# Shaping a minibinder against a Luteolibacter DUF3634 family protein

The binder covers a varied surface on its target, a DUF3634 family protein from Luteolibacter. The site runs from a hydrophobic N-terminal helix, across histidine-bearing strands, to an arginine-rich loop and helix.

Target sequence: MLWFLKLTSALVLVIREGRLEVAKGNLPAHSRRAVEELLAGASVRDATLHTDGSGRIHFSRQVPRDLHQRLRNVLAST

Starting binder, 72 residues: SPEYYARRLERVKDYLERYGSSEIARQAIEFIEYVLETAGINLEEDPGASRPAEAYLRTMLEVVLRALAEHA

Computed backbone of the complex, before any changes:
Amino acid sequence: MLWFLKLTSALVLVIREGRLEVAKGNLPAHSRRAVEELLAGASVRDATLHTDGSGRIHFSRQVPRDLHQRLRNVLAST
Amino acid sequence: SPEYYARRLERVKDYLERYGSSEIARQAIEFIEYVLETAGINLEEDPGASRPAEAYLRTMLEVVLRALAEHA
Repeated sequence: MLWFLKLTSALVLVIREGRLEVAKGNLPAHSRRAVEELLAGASVRDATLHTDGSGRIHFSRQVPRDLHQRLRNVLAST
Repeated sequence: SPEYYARRLERVKDYLERYGSSEIARQAIEFIEYVLETAGINLEEDPGASRPAEAYLRTMLEVVLRALAEHA
């Protein structure tokens, strides 16, 4: 999976065992902290997020829907 | 329609599950599952996003087919 995501995306975020990894792209420290706080608050352990070619963000099923707009807002401010 | 490209991705995944034995094939199967999942979630969230979902699925299908052709 990750090989194809890195090939197709400008930003790839992976959460493994509650830890955020920036697998592709760049995420400023303040944005990384905000993402980590949102995901930890919802007890998200494993998830994937990526941007498509149009800039739309795609969330795996493990990311609760009530976090989607908060995450979009954090990522748009970077 | 996004359903057309979703069905094509599903057929590629089914083929790879039956006949694929490489690490690229395994990564492609997982990628297709992820792509179909995330497209579905986006359409549930925004039912009016049919054209963006179709473009996303078409592009992802093209990438998978190109990568499989290069590593066959």

The binder meets the target with its second and third helices. Largely nonpolar side chains surround the target's Met1, Trp3, Phe4 and Leu5, tyrosines meet its His50, and glutamates face its Arg61, Arg65 and Arg72.

Every structure and binding outcome here comes from computation rather than experiment. Each variant is made from the current lead, the best design so far, and all mutations are in the binder.

## 1. Tyr34 to Trp

Under Tyr34 to Trp, the interface is predicted to become much weaker. In helix 2, Tyr34 touches the target's Met1, Leu5, Thr48 and Ser60 and hydrogen-bonds to its His50. With tryptophan, the binder cannot be placed reliably on the target. The larger ring probably does not fit this junction of helix and strands.

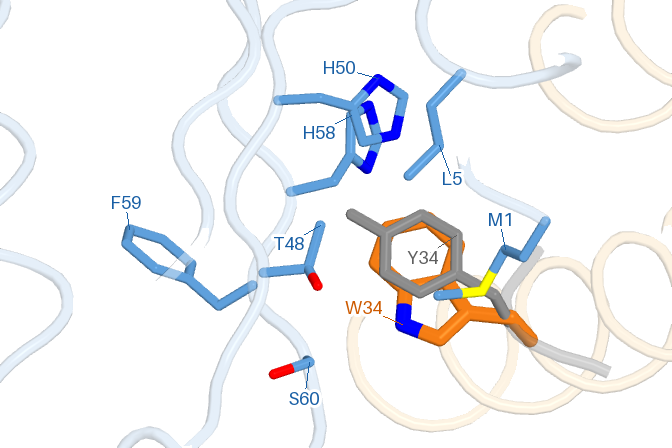
Tyr34 to Trp, with the old side chain gray, the new one orange, and target residues including Met1, Leu5 and His50 blue. Each close-up shows one of several predicted models, with close polar atoms joined by dashes; only those that persist from model to model count as bonds in the text.

## 2. Tyr56 to Trp

Here is the call for Tyr56 to Trp: predicted binding is down. From helix 3, Tyr56 lies against the target's His50, Asp52 and His58, hydrogen-bonding to His50. Tryptophan still touches the histidines but gives up that bond and the Asp52 contact, suggesting a poorer fit on the strands. A new salt bridge from binder Asp46 to target Arg56 does not compensate.

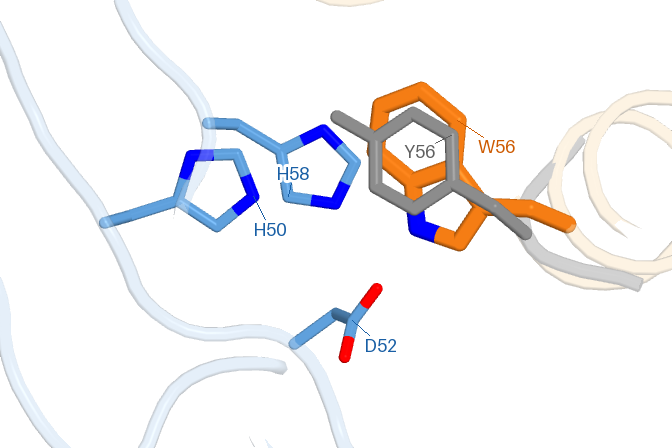
Tyr56 to Trp beside target His50, Asp52 and His58.

## 3. Glu10 to Arg and Gln27 to Glu

Given Glu10 to Arg and Gln27 to Glu, the variant is expected to surpass the current lead in binding. Position 10, in helix 1, has no lasting target contact either way. In helix 2, Glu27 preserves glutamine's hydrogen bonds to the backbone of target Met1 and Trp3, while binder Ile24 and Val63 gain contact with target Phe4.

A negative charge may suit the start of the target's helix, where backbone amides are exposed, but neither mutation is tested alone. Both are carried forward.

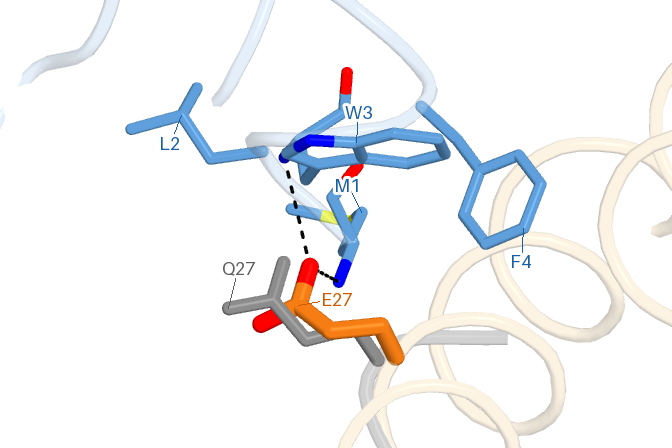
Gln27 to Glu beside target Met1, Leu2, Trp3 and Phe4.

## 4. Glu45 to Tyr

Under Glu45 to Tyr, the modelled interface becomes much weaker. Glu45, in helix 2, hydrogen-bonds to target His68 and forms a salt bridge with target Arg72. Neutral tyrosine does neither and rests against target Arg65, which loses its salt bridge to binder Glu44. The ring appears to disturb neighboring pairings as well as removing a useful charge.

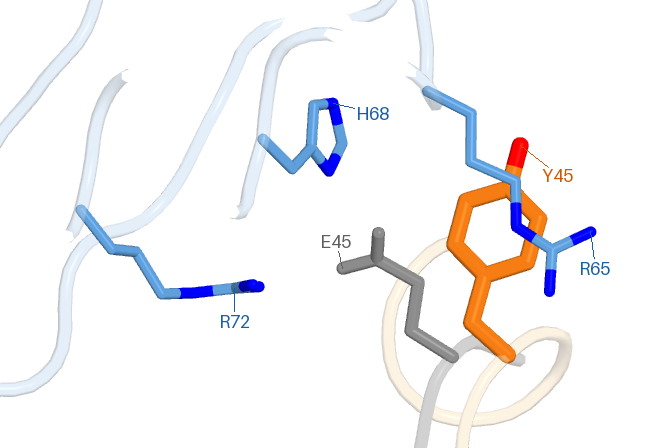
Glu45 to Tyr with target Arg65, His68 and Arg72.

## 5. Phe31 to His and Tyr56 to His

For Phe31 to His with Tyr56 to His, the prediction is that binding goes down. His31, in helix 2, still meets target Phe4 and Leu5, and His56 keeps the hydrogen bond to target His50. However, binder Glu27 and Glu30 lose hydrogen bonds to the target's N-terminal backbone. A polar ring may suit the hydrophobic surroundings of position 31 poorly, though either mutation could be responsible.

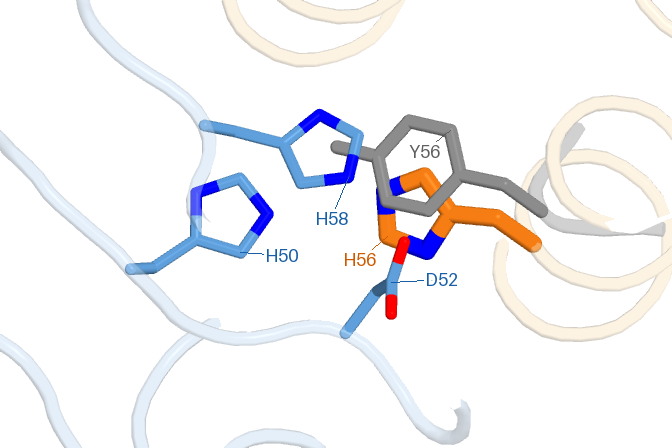
Tyr56 to His near target His50, Asp52 and His58.

## 6. Val64 to Trp

Given Val64 to Trp, binding is expected to fall far short of the current lead. Either side chain reaches target Phe4 from helix 3. With tryptophan, though, binder Ile24 loses touch with target Trp3, and binder Glu27 and Glu30 lose hydrogen bonds to the target's backbone. The extra bulk plausibly nudges the N-terminal helix out of its seat.

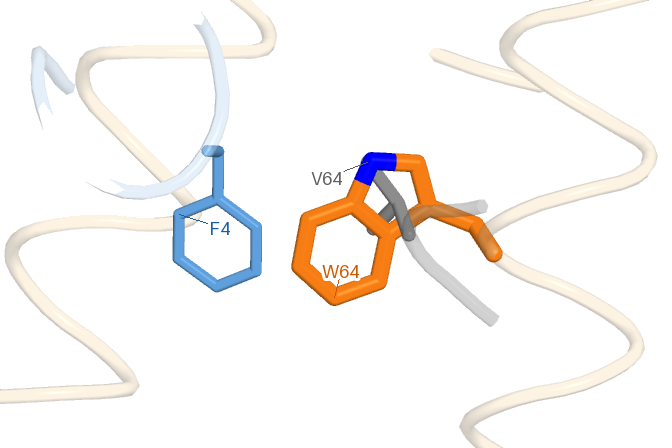
Val64 to Trp next to target Phe4.

## 7. Phe31 to Tyr

Under Phe31 to Tyr, the interface is predicted to become neither appreciably stronger nor weaker. The ring stays against target Phe4 and Leu5 and also reaches Met1, while its hydroxyl hydrogen-bonds to target Thr8. That bond may only repay the cost of taking the hydroxyl out of water. The current lead keeps Phe31.

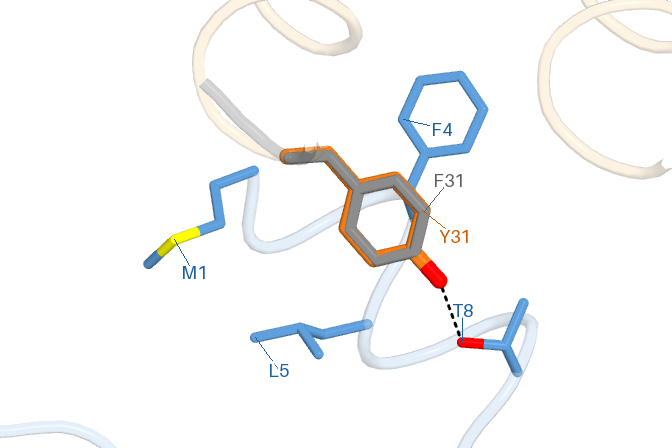
Phe31 to Tyr among target Met1, Phe4, Leu5 and Thr8.

## 8. Glu45 to Asp

Here is the call for Glu45 to Asp: predicted binding is sharply down. Aspartate keeps the charge and the hydrogen bond to target His68, but it is a methylene shorter and pairs with target Arg65 instead of Arg72. Binder Tyr34 also loses its hydrogen bond to target His50. Reach therefore seems to matter here alongside charge.

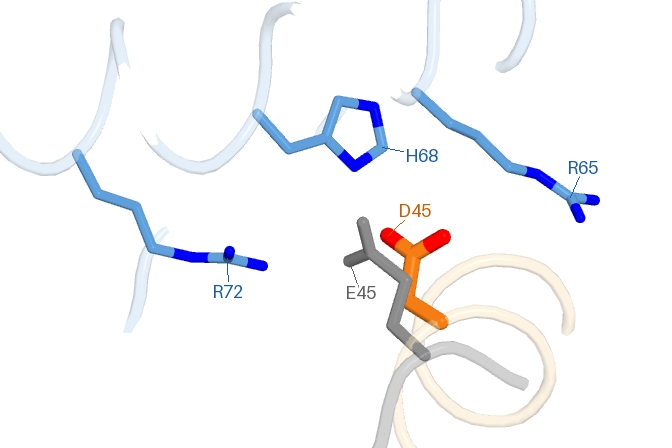
Glu45 to Asp with target Arg65, His68 and Arg72.

## 9. Asp46 to Ala

Given Asp46 to Ala, the variant is expected to bind less well than the current lead. Asp46 sits in a loop and only grazes target Arg56. Alanine has no persistent contact, and binder Ile41 parts from target Arg65. Opposite charges attract without touching, so the aspartate may help simply by lying near this basic surface.

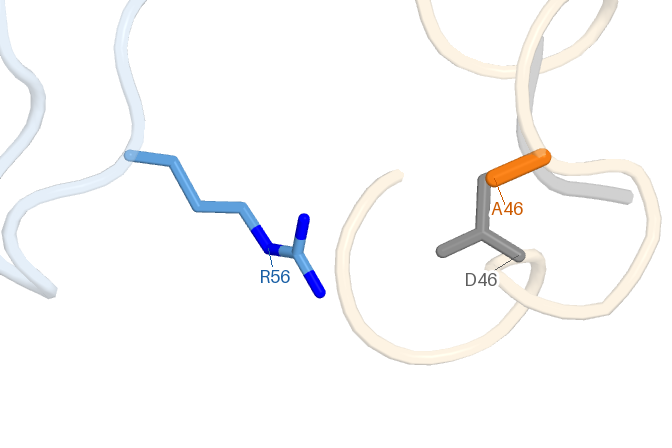
Asp46 to Ala near target Arg56.

## 10. Ser50 to Arg

Under Ser50 to Arg, the computed interface becomes stronger. Neither side chain at this helix 3 position makes sustained contact with the target. Elsewhere, binder Phe31 gains contact with target Met1, and binder Tyr56 loses its hydrogen bond to target His50. These shifts do not explain the gain. Arg50 joins the current lead.

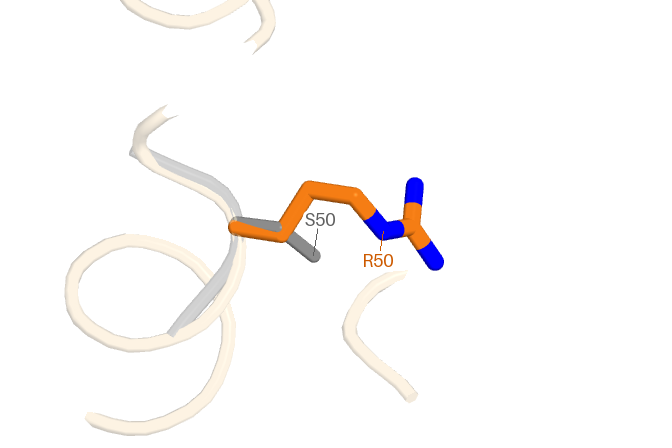
Ser50 to Arg, with no target residue near enough to be drawn.

## 11. Glu44 to Tyr

The call for Glu44 to Tyr is a steep drop in predicted binding. In helix 2, Glu44 forms a salt bridge with target Arg65, whereas tyrosine merely leans on that arginine. Binder Ile41 also loses contact with it, and binder Asn42 loses a hydrogen bond to the backbone of target Ile57. Aromatic contact looks like a poor substitute for charge pairing here.

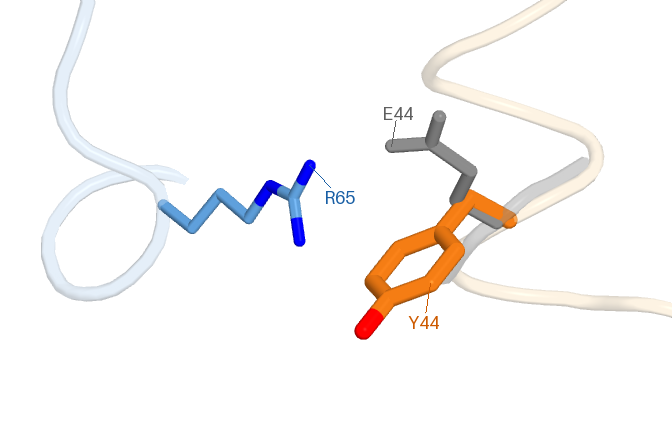
Glu44 to Tyr beside target Arg65.

## 12. Ala28 to Trp and Tyr56 to His

Given Ala28 to Trp and Tyr56 to His, binding is expected to fall short of the current lead. Trp28, in helix 2, touches target Phe4 as alanine does, but binder Ile24 separates from target Trp3 and Phe4. His56 makes a hydrogen bond to target His50 that the current lead lacks. Crowding at position 28 is a plausible cause, although this pair cannot isolate it.

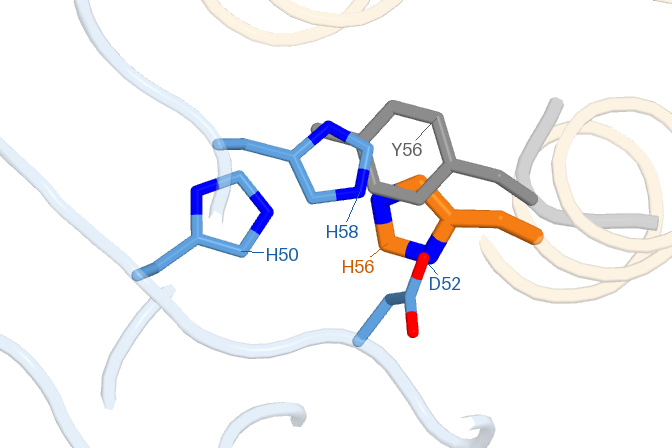
Tyr56 to His alongside target His50, Asp52 and His58.

## 13. Asn42 to Leu

Under Asn42 to Leu, the interface is predicted to become stronger. Asn42, in helix 2, hydrogen-bonds to target His58 and the backbone of target Ile57. Leucine gives up those bonds and settles against target Arg56, which binder Pro52 no longer touches.

Arginine has a long hydrocarbon stem, and covering it may be worth more than hydrogen bonds that compete with water. Leu42 is carried forward.

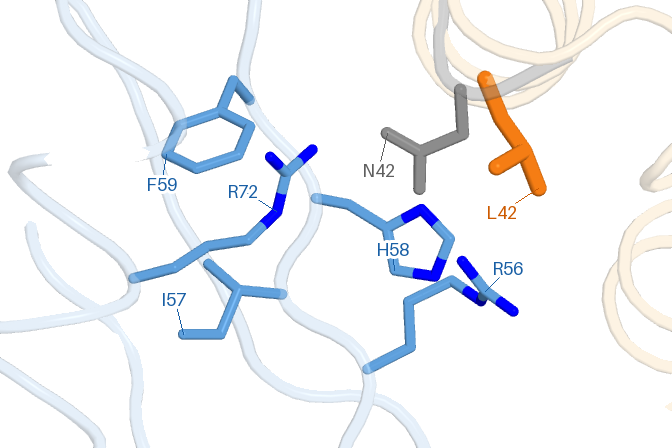
Asn42 to Leu with target residues including Arg56, Ile57 and His58.

## 14. Glu37 to Arg

Here is the call for Glu37 to Arg: modelled binding is far down. From helix 2, Glu37 lies along target Arg61 and hydrogen-bonds to its backbone. The mutation replaces these contacts with one positive charge close to another, and binder Tyr34 loses its hydrogen bond to target His50. Repulsion probably compounds the lost bonding.

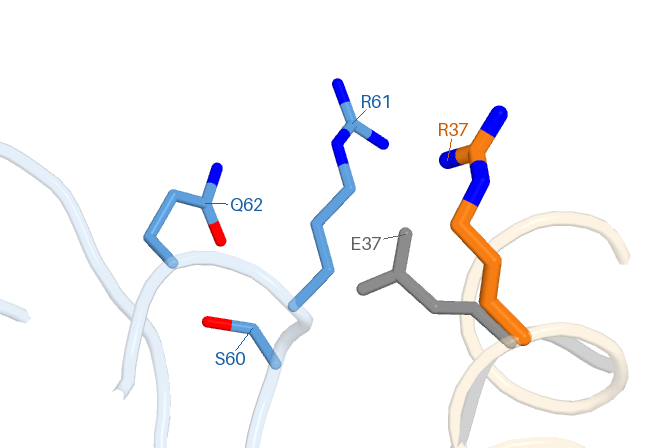
Glu37 to Arg near target Ser60, Arg61 and Gln62.

## 15. Ile41 to Met and Glu45 to Thr

Given Ile41 to Met and Glu45 to Thr, the variant is expected to trail far behind the current lead in binding. Met41, in helix 2, retains contact with target Ser60 and Arg61 but not Arg65. Thr45 touches target Arg65 and loses glutamate's links to His68 and Arg72. This resembles the other losses at position 45, though methionine may contribute.

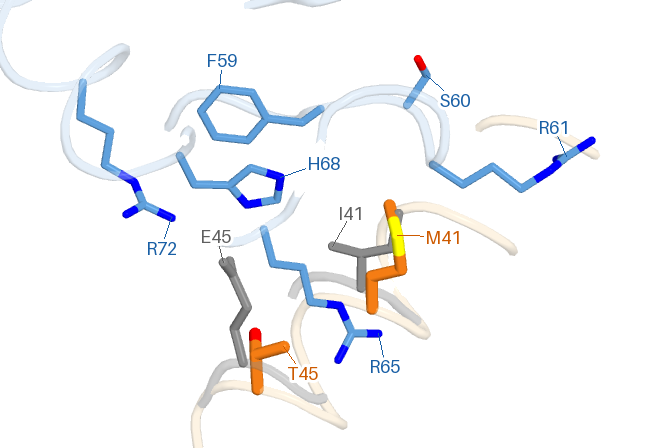
Ile41 to Met and Glu45 to Thr with target residues including Arg61, Arg65, His68 and Arg72.

## 16. Asp14 to Ser

Under Asp14 to Ser, the predicted strength of the interface stays about the same. Position 14 lies in helix 1, and neither residue engages the target consistently, which fits the neutral result. The current lead retains Asp14.

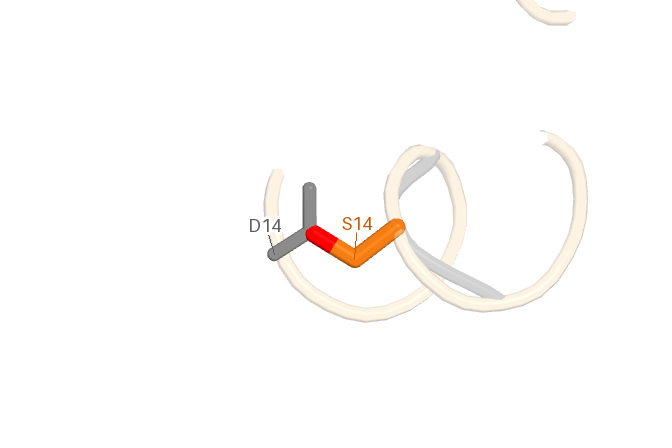
Asp14 to Ser, with no target residue close enough to appear.

## 17. Ala28 to Trp

For Ala28 to Trp alone, the call is that predicted binding goes down. Tryptophan keeps the contact with target Phe4, but binder Ile24 again loses target Trp3 and Phe4, and binder Glu27 no longer rests against that Trp3. This isolates a mutation from variant 12 and supports the inference that bulk here displaces neighboring contacts.

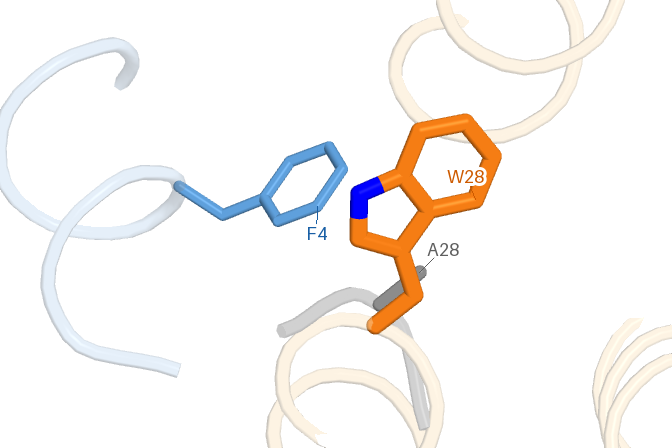
Ala28 to Trp next to target Phe4.

## 18. Phe31 to Leu and Glu44 to Pro

Given Phe31 to Leu and Glu44 to Pro, expected binding falls far below that of the current lead. Leu31 maintains contact with target Phe4 and Leu5 and adds Met1. Pro44 loses the salt bridge to target Arg65, and binder Glu45 pairs with that arginine while dropping its hydrogen bond to target His68. Proline, uncharged and prone to distort helices, is the likelier cause, but the effects are not separated.

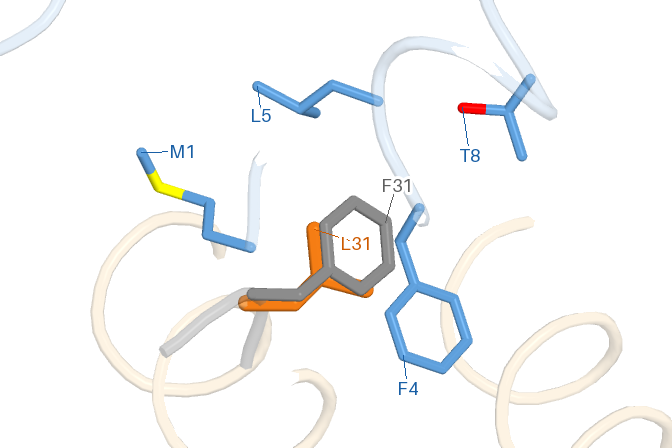
Phe31 to Leu among target Met1, Phe4, Leu5 and Thr8.

## 19. Tyr34 to Trp

Under Tyr34 to Trp, now made in the updated lead, the predicted interface again becomes much weaker. Tyrosine still spans the target's Met1, Leu5, Thr48, His50 and Ser60, while tryptophan yields no trustworthy bound arrangement. The intervening mutations apparently make this site no more accommodating.

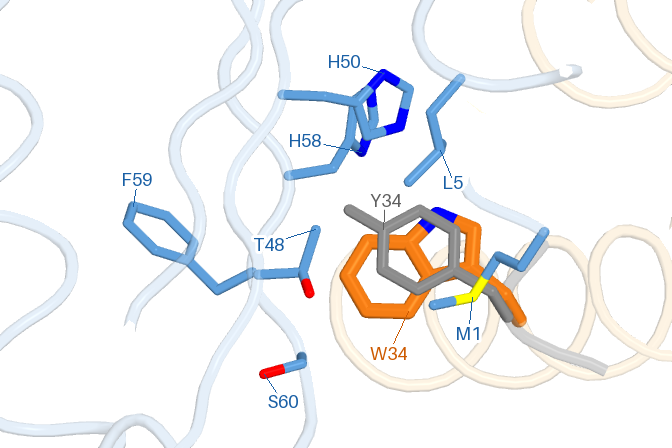
Tyr34 to Trp with target residues including Leu5, Thr48, His50 and Ser60.

## The best design and what the target wants

The overall best is variant 13, which carries Glu10 to Arg, Gln27 to Glu, Asn42 to Leu and Ser50 to Arg. It is predicted to bind far better than the starting design, and its interface is modelled with confidence.

Final sequence: SPEYYARRLRRVKDYLERYGSSEIAREAIEFIEYVLETAGILLEEDPGARRPAEAYLRTMLEVVLRALAEHA

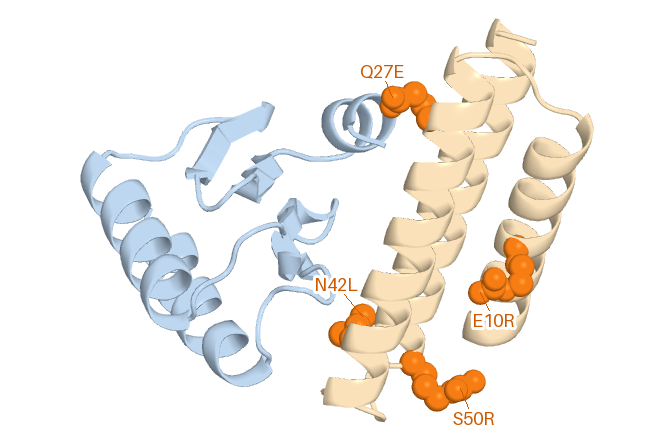
The whole final complex, with the target pale blue, the binder pale orange, and side chains that differ from the start as orange spheres.

Around the target's N-terminal helix, the predictions favor close nonpolar contact from binder Ile24, Ala28, Phe31, Val63 and Val64, with Glu27 and Glu30 hydrogen-bonding to the target's backbone. Position 31 accepts tyrosine about as well as phenylalanine, while positions 28 and 64 do better with their small side chains than with tryptophan.

Over the target's strands, they favor tyrosine at binder positions 34 and 56, with tryptophan especially costly at 34. At position 42, nonpolar leucine is preferred to hydrogen-bonding asparagine.

Facing the target's arginines, they favor acidic binder residues: Glu37 for Arg61, Glu44 for Arg65, Asp46 near Arg56, and the full length of Glu45 for His68 and Arg72. Away from direct contact, binder Arg50 is favored for reasons that remain unclear, and Arg10 is supported only together with Glu27.

The predictions argue against adding bulk around target Phe4, removing or reversing the negative charges facing the basic patch, and shortening the binder's side chain at position 45.